# Reading a nanobody interface with HesB

The target, Fe-S cluster assembly protein HesB: MLTLTENASTIIKTITGSGEESETSGLRISSETSDSPDLSVAAAGGPEPSDQVIEEGGARVFLEENAAVTLDDKVLDAQVDSSGAVQFTLIQQAS

The starting nanobody: EVKLVESGGGLVQPGGSLRLSCAASGFGVRIGDMAWYRQTPGKQRDLVADIADDGRTHYGDSVKGRFTISRDNTKNTVYLQMNSLKPEDTAVYYCTAWYSPPSLPWTLSFSWGQGTQVTVSS

In silico complex, binder last:
Amino acid sequence: MLTLTENASTIIKTITGSGEESETSGLRISSETSDSPDLSVAAAGGPEPSDQVIEEGGARVFLEENAAVTLDDKVLDAQVDSSGAVQFTLIQQAS
Amino acid sequence: EVKLVESGGGLVQPGGSLRLSCAASGFGVRIGDMAWYRQTPGKQRDLVADIADDGRTHYGDSVKGRFTISRDNTKNTVYLQMNSLKPEDTAVYYCTAWYSPPSLPWTLSFSWGQGTQVTVSS
Repeated sequence: MLTLTENASTIIKTITGSGEESETSGLRISSETSDSPDLSVAAAGGPEPSDQVIEEGGARVFLEENAAVTLDDKVLDAQVDSSGAVQFTLIQQAS
Repeated sequence: EVKLVESGGGLVQPGGSLRLSCAASGFGVRIGDMAWYRQTPGKQRDLVADIADDGRTHYGDSVKGRFTISRDNTKNTVYLQMNSLKPEDTAVYYCTAWYSPPSLPWTLSFSWGQGTQVTVSS
């Protein structure tokens, strides 16, 4: 199951936690295949019916079925760089 | 890396119009969703409008019918046409983009621009 670092949870809440849908919104990650590194990411107001829902530290991540398989052994981390941009990275979980 | 450069902000009278532009630049980068957020002092940044790379759009309720988001994928540029402006629209407007750096597999990036001030006042 995908896990989130504390940095990732905080940043996801910042990106998705504004506006009227802040209590149900999250980051939706999808993929065309279950083993591709080509992921699509968007803010979403809530999950699609078949999405896996990850909720950690008040942040929500919605994983499309293929993405859920691809990310099952990953940790999502995030950093803010010196220009203020956010970089999300996927790190292999410790075995 | 992606740079986002906003332009088009300024001072305008109530009922007026402004068009914001935001160009995303970066070598070899595929740009995904782009959006505009706005922030008033003491408040969180609110989503104004977003547009997917396939052209699907969403708008915040307070701007629906008055603002139009569009994009030019050949220039990686997003636009916000703001009509019938009200004093409540006064804020700093930030452009955002999701992108994937070509040299970093498993990396998903989200960038904010520096912001452009829009002031609606008589």

The target site includes strand residues Ser40 to Ala44 and Gly84 to Leu90, the loop from Pro37 to Leu39, and helix residues such as Ile15 and Thr70. Both chains are numbered sequentially, without an antibody scheme.

All structures and binding outcomes here are computed, not measured. Each round mutates the incumbent, the best nanobody so far.

## Round 1

Q: Trp106, in CDR3, has no reliable contacts because the starting design cannot be placed with confidence. Should I prioritize Trp106Gly?

A: No, predicted binding falls. The variant's placement is also uncertain, so contacts cannot explain why.

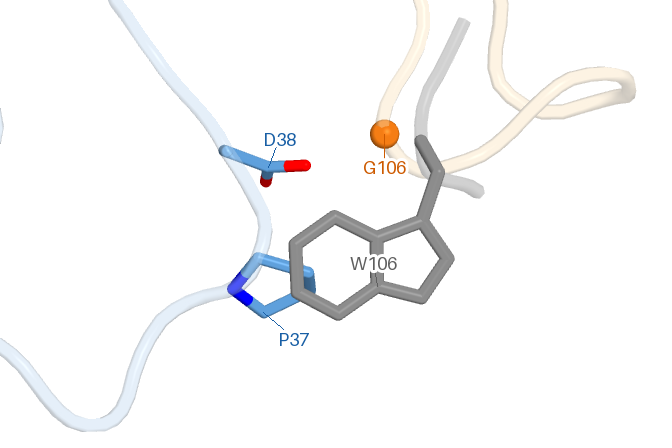
Trp106Gly near target Pro37 and Asp38, with the old binder laid onto the new pose (old side chain gray, new orange, target blue). Here and below, any dashes link polar atoms that lie close in one sampled model; the text follows the consensus of the predictions, so the two can differ.

## Round 2

Q: Leu108, also in CDR3, likewise has no assignable partners. Tighter or looser binding after Leu108Glu?

A: Much tighter, by prediction, and this becomes the incumbent. Glu108 rests against target Val41 and forms a backbone hydrogen bond with target Phe88. Neither contact needs a charge, so the gain has no clear chemical explanation.

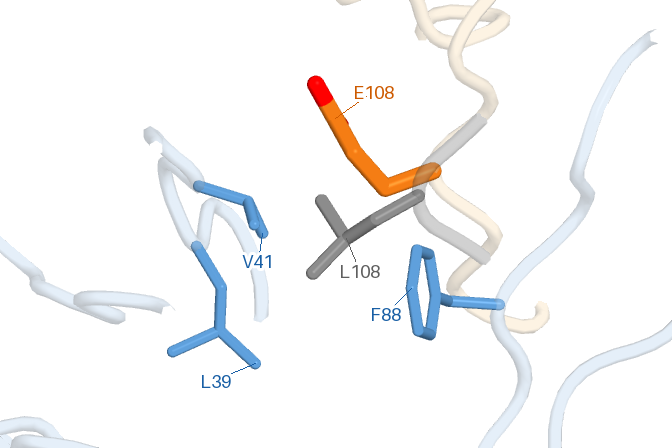
Leu108Glu with target Leu39, Val41 and Phe88.

## Round 3

Q: Trp106 now lies against target Leu39, Val41, Leu76, Phe88, Thr89 and Leu90, and hydrogen-bonds to the Leu39 backbone. Does Trp106Gln compromise binding?

A: Yes, predicted binding is severely compromised, and no dependable pose remains. Glutamine probably cannot cover this hydrophobic patch as the indole ring does.

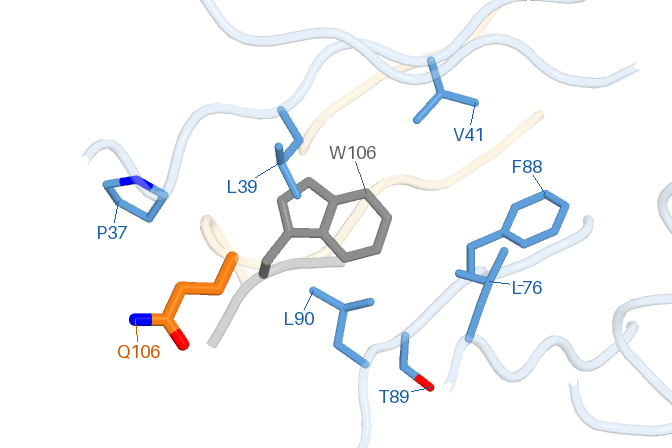
Trp106Gln laid onto the earlier pose, with target Leu39, Val41, Phe88 and Leu90.

## Round 4

Q: Glu108 touches target Val41 and Phe88. Does Glu108Trp strengthen the binder's hold?

A: No, modelled binding stays roughly level, and Glu108 remains. Trp108 keeps the backbone bond and contacts target Ile29, Leu39, Val41, Leu76, Phe88 and Leu90. Binder Trp106 meanwhile leaves Val41 and Leu76, so one ring may simply replace the other.

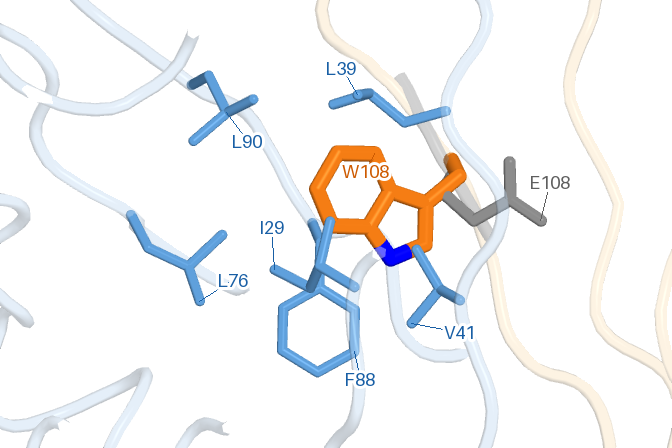
Glu108Trp with target Ile29, Leu39, Val41, Leu76, Phe88 and Leu90.

## Round 5

Q: Trp106 covers the hydrophobic patch, Thr107 touches target Thr89, and Glu108 meets target Val41. How does Trp106Phe + Thr107Ile + Glu108Asp affect the thermodynamic favourability of binding?

A: It is predicted to drop sharply, and the pose becomes uncertain. Smaller side chains at 106 and 108 may fit poorly, but no single mutation can be blamed.

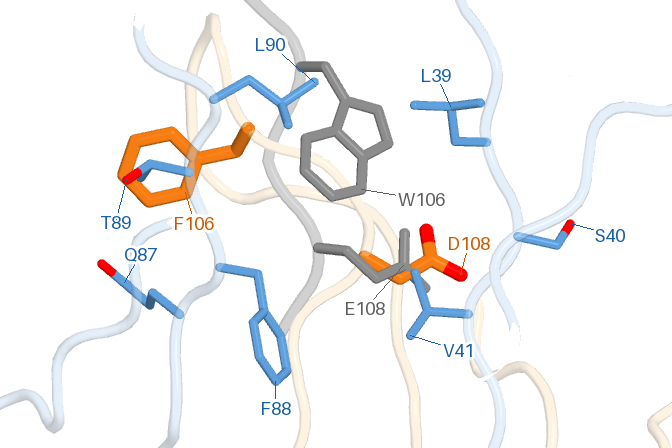
Trp106Phe and Glu108Asp with target Leu39 to Val41 and Gln87 to Leu90.

## Round 6

Q: Gly32, in CDR1, makes no consistent target contact. Would Gly32Met be a stronger or weaker candidate?

A: Much weaker, the prediction suggests. The variant cannot be placed reliably, leaving the cause unclear.

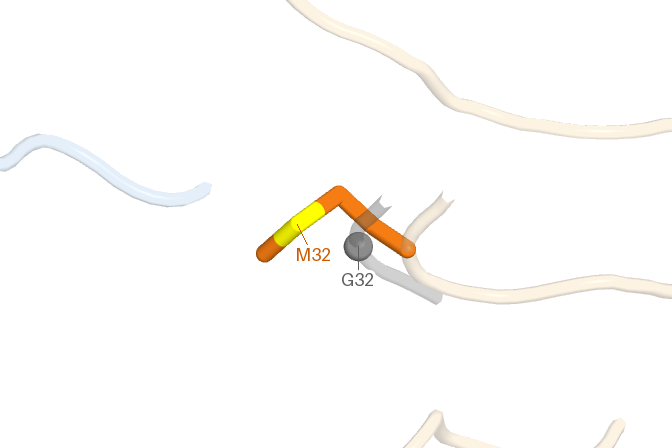
Gly32Met, with no target residue near enough to draw.

## Round 7

Q: Asp33 in CDR1 touches target Ala42, Pro101 in CDR3 has no regular partner, and Glu108 meets target Val41 and Phe88. Should I prioritize Asp33Ser + Pro101Lys + Glu108Leu?

A: Yes, predicted binding rises, and all three carry forward. Ser33 keeps Ala42 and hydrogen-bonds to the target's Val41 backbone, the restored Leu108 adds target Leu39, and Lys101 finds no lasting partner. Binder Arg56 gains a salt bridge with target Glu48, though it nears the target's like-charged Arg28. Shedding two acids beside nonpolar surface may help, but the credit cannot be divided.

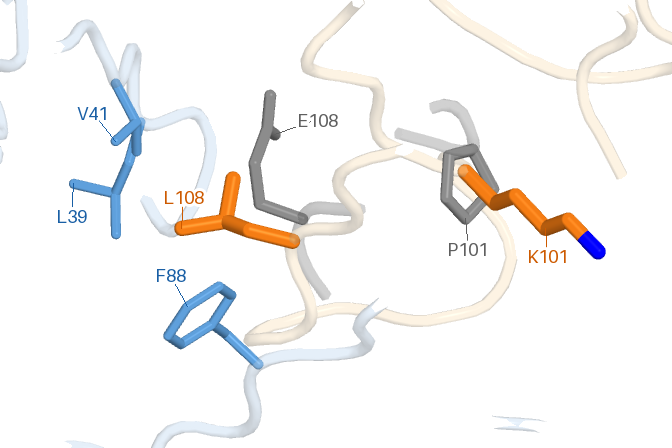
Glu108Leu and Pro101Lys with target Leu39, Val41 and Phe88.

## Round 8

Q: Ser109, in CDR3, only grazes target Val86 and Gln87. Tighter or looser after Ser109Thr?

A: Tighter in the model, giving a new incumbent. Thr109 also brushes target Ala85, and binder His58 reaches target Ala44. Such light contacts explain little; threonine's preference for extended backbone may matter.

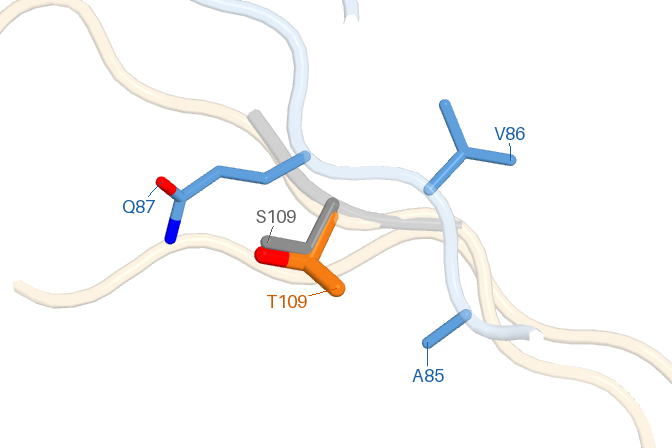
Ser109Thr with target Ala85, Val86 and Gln87.

## Round 9

Q: Trp106 now sits against target Pro37, Thr70, Lys74 and Leu90, pairing backbones with Leu90. Does Trp106Asn compromise binding?

A: Yes, binding is expected to suffer. Asn106 keeps only the backbone bond, and binder Arg30 loses a salt bridge with target Asp38. The ring's broad surface probably matters.

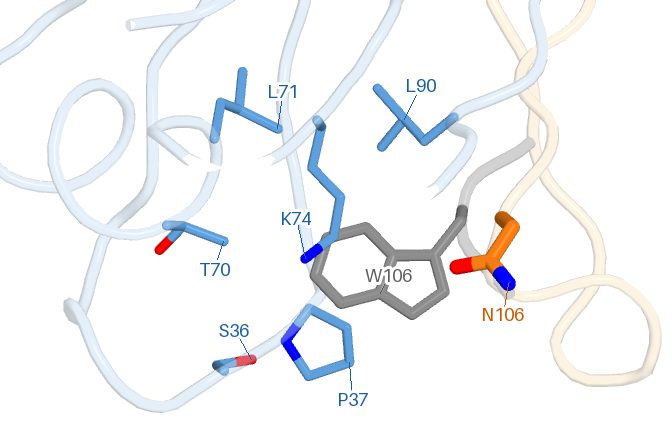
Trp106Asn with target Pro37, Thr70, Lys74 and Leu90.

## Round 10

Q: Ser33 bonds to the target's Val41 backbone and touches Ala42. Does Ser33Phe strengthen the hold?

A: No, predicted binding gets much weaker. Phe33 contacts target Ser40 to Ala42 but loses the hydrogen bond, and binder His58 leaves target Ala44. This spot seems to suit something small and polar.

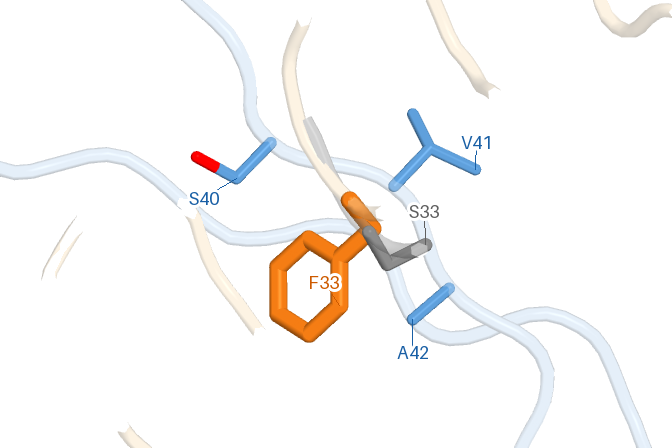
Ser33Phe with target Ser40, Val41 and Ala42.

## Round 11

Q: Trp98, in CDR3, nestles against target Leu27, Val41 and Phe88. How does Trp98Lys affect the favourability of binding?

A: Computed favourability falls steeply, with no trustworthy pose. Replacing an aromatic ring with a charge among hydrophobic residues is probably costly.

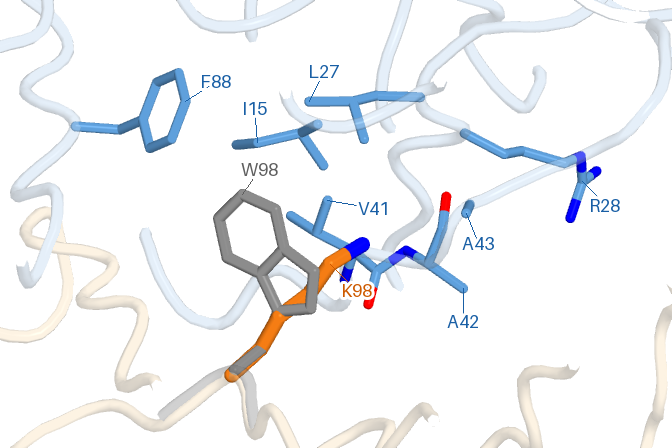
Trp98Lys laid onto the earlier pose, with target Ile15, Leu27, Val41 and Phe88.

## Round 12

Q: Gly32 still lacks a steady partner, though its neighbour is now Ser33. Would Gly32Met make this incumbent a stronger or weaker candidate?

A: Stronger, by prediction, and it is kept. Met32 lies against target Ser40 and Val41, while binder Asp53 gains a hydrogen bond to Ser40. The contrast with round 6 suggests that methionine depends on the intervening mutations, perhaps Asp33Ser.

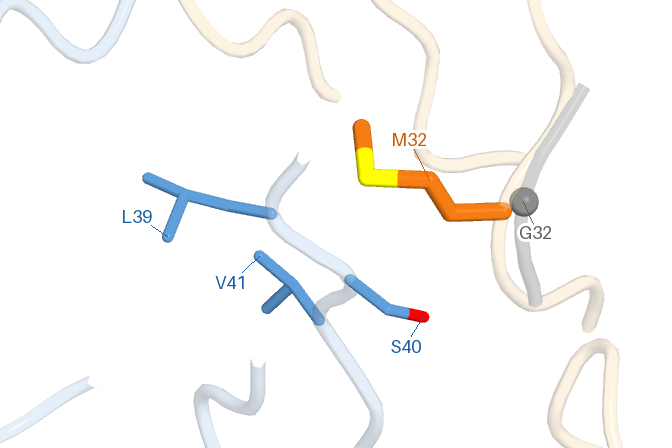
Gly32Met with target Leu39, Ser40 and Val41.

## Round 13

Q: Ser33, Asp50 (CDR2) and Thr109 hydrogen-bond to target Val41, Ala43 and Gln87, respectively. Should I prioritize Ser33Asp + Asp50Glu + Thr109Asn?

A: No, predicted binding falls a long way. The pose shifts, and none of the three keeps a stable contact. Their hydrogen bonds probably need precise geometry, though the individual effects are unresolved.

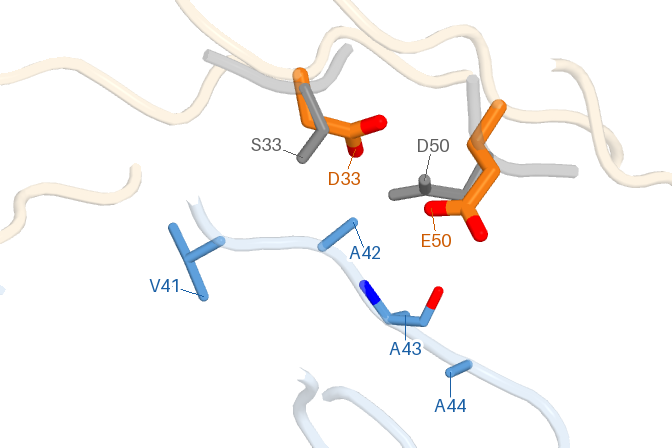
Asp50Glu and Ser33Asp with target Val41 to Ala44.

## Round 14

Q: Arg30, in CDR1, hydrogen-bonds to the target's Leu39 backbone. Tighter or looser after Arg30Lys?

A: Neither, really, in the model, so Arg30 stays. Lys30 keeps that bond and adds a salt bridge with target Asp38, whose benefit may be offset by the cost of shedding water.

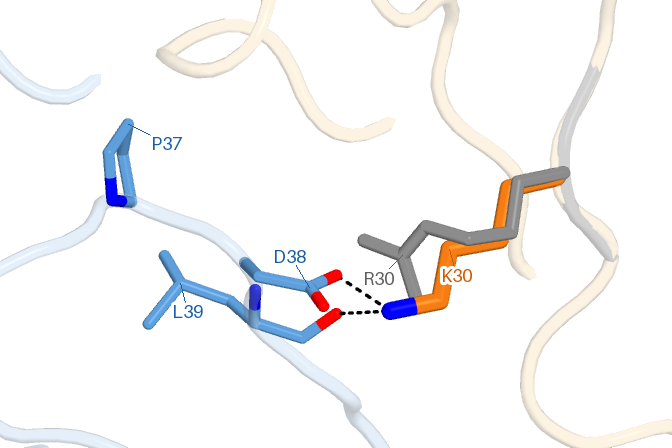
Arg30Lys with target Pro37, Asp38 and Leu39.

## Round 15

Q: Ser33 still engages target Val41 and Ala42. Does Ser33Lys compromise binding?

A: Yes, heavily, according to the prediction, and the binder has no convincing placement. Like phenylalanine, lysine is probably too large to sit so near the strand.

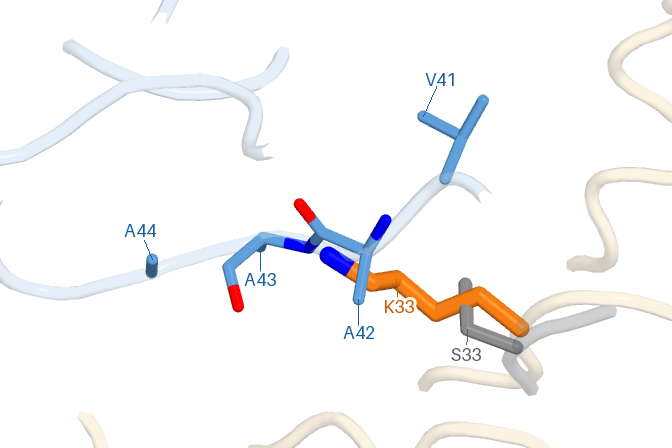
Ser33Lys laid onto the earlier pose, with target Val41 to Ala44.

## Round 16

Q: Trp106 still contacts target Pro37, Thr70, Lys74 and Leu90. Does Trp106Gly strengthen this incumbent's hold?

A: No, predicted binding weakens. The backbone bond to Leu90 survives, but the ring's packing disappears and binder Pro105 leaves target Pro37. Backbone pairing alone seems a poor substitute.

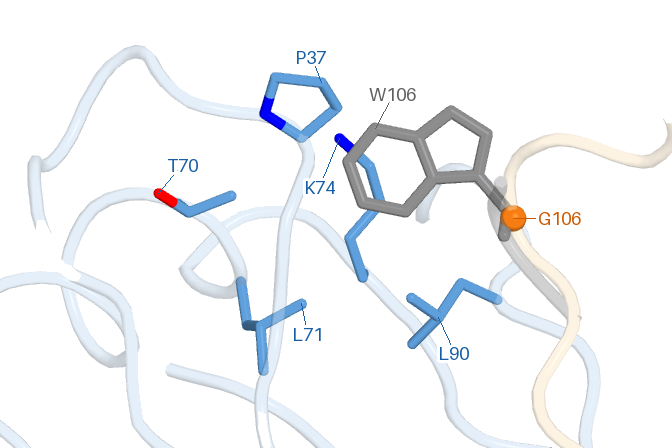
Trp106Gly with target Pro37, Thr70, Lys74 and Leu90.

## What this target wants

The best design carries Gly32Met + Asp33Ser + Pro101Lys + Ser109Thr. It has a confidently modelled interface and is predicted to bind far better than the start.

Its sequence: EVKLVESGGGLVQPGGSLRLSCAASGFGVRIMSMAWYRQTPGKQRDLVADIADDGRTHYGDSVKGRFTISRDNTKNTVYLQMNSLKPEDTAVYYCTAWYSKPSLPWTLTFSWGQGTQVTVSS

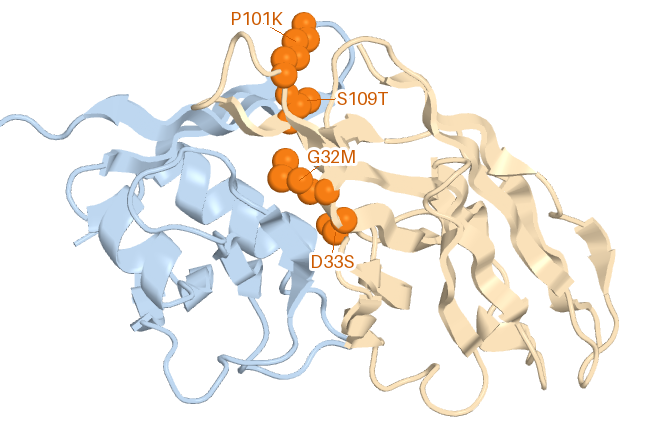
The final complex, with the target pale blue, the binder pale orange and side chains differing from the start as orange spheres.

The predictions favor a CDR3 that pairs with the target's strand, joining the backbones of binder residues 106, 108 and 110 to target Leu90, Phe88 and Val86. They favor tryptophan at binder positions 98 and 106 for broad packing, and threonine over serine at 109. Position 108 is more permissive, accepting glutamate, tryptophan or leucine depending on context.

Along target Ser40 to Ala44, they favor a small hydrogen-bonding serine at binder position 33 and, in that later background, methionine at 32. Binder Asp50, Asp53 and His58 add polar contacts nearby, though none is tested alone, and either arginine or lysine serves at 30.

The predictions argue against bulk at 33, lysine at 98, small or polar replacements at 106, and changing the hydrogen-bonding residues at 33, 50 and 109 together.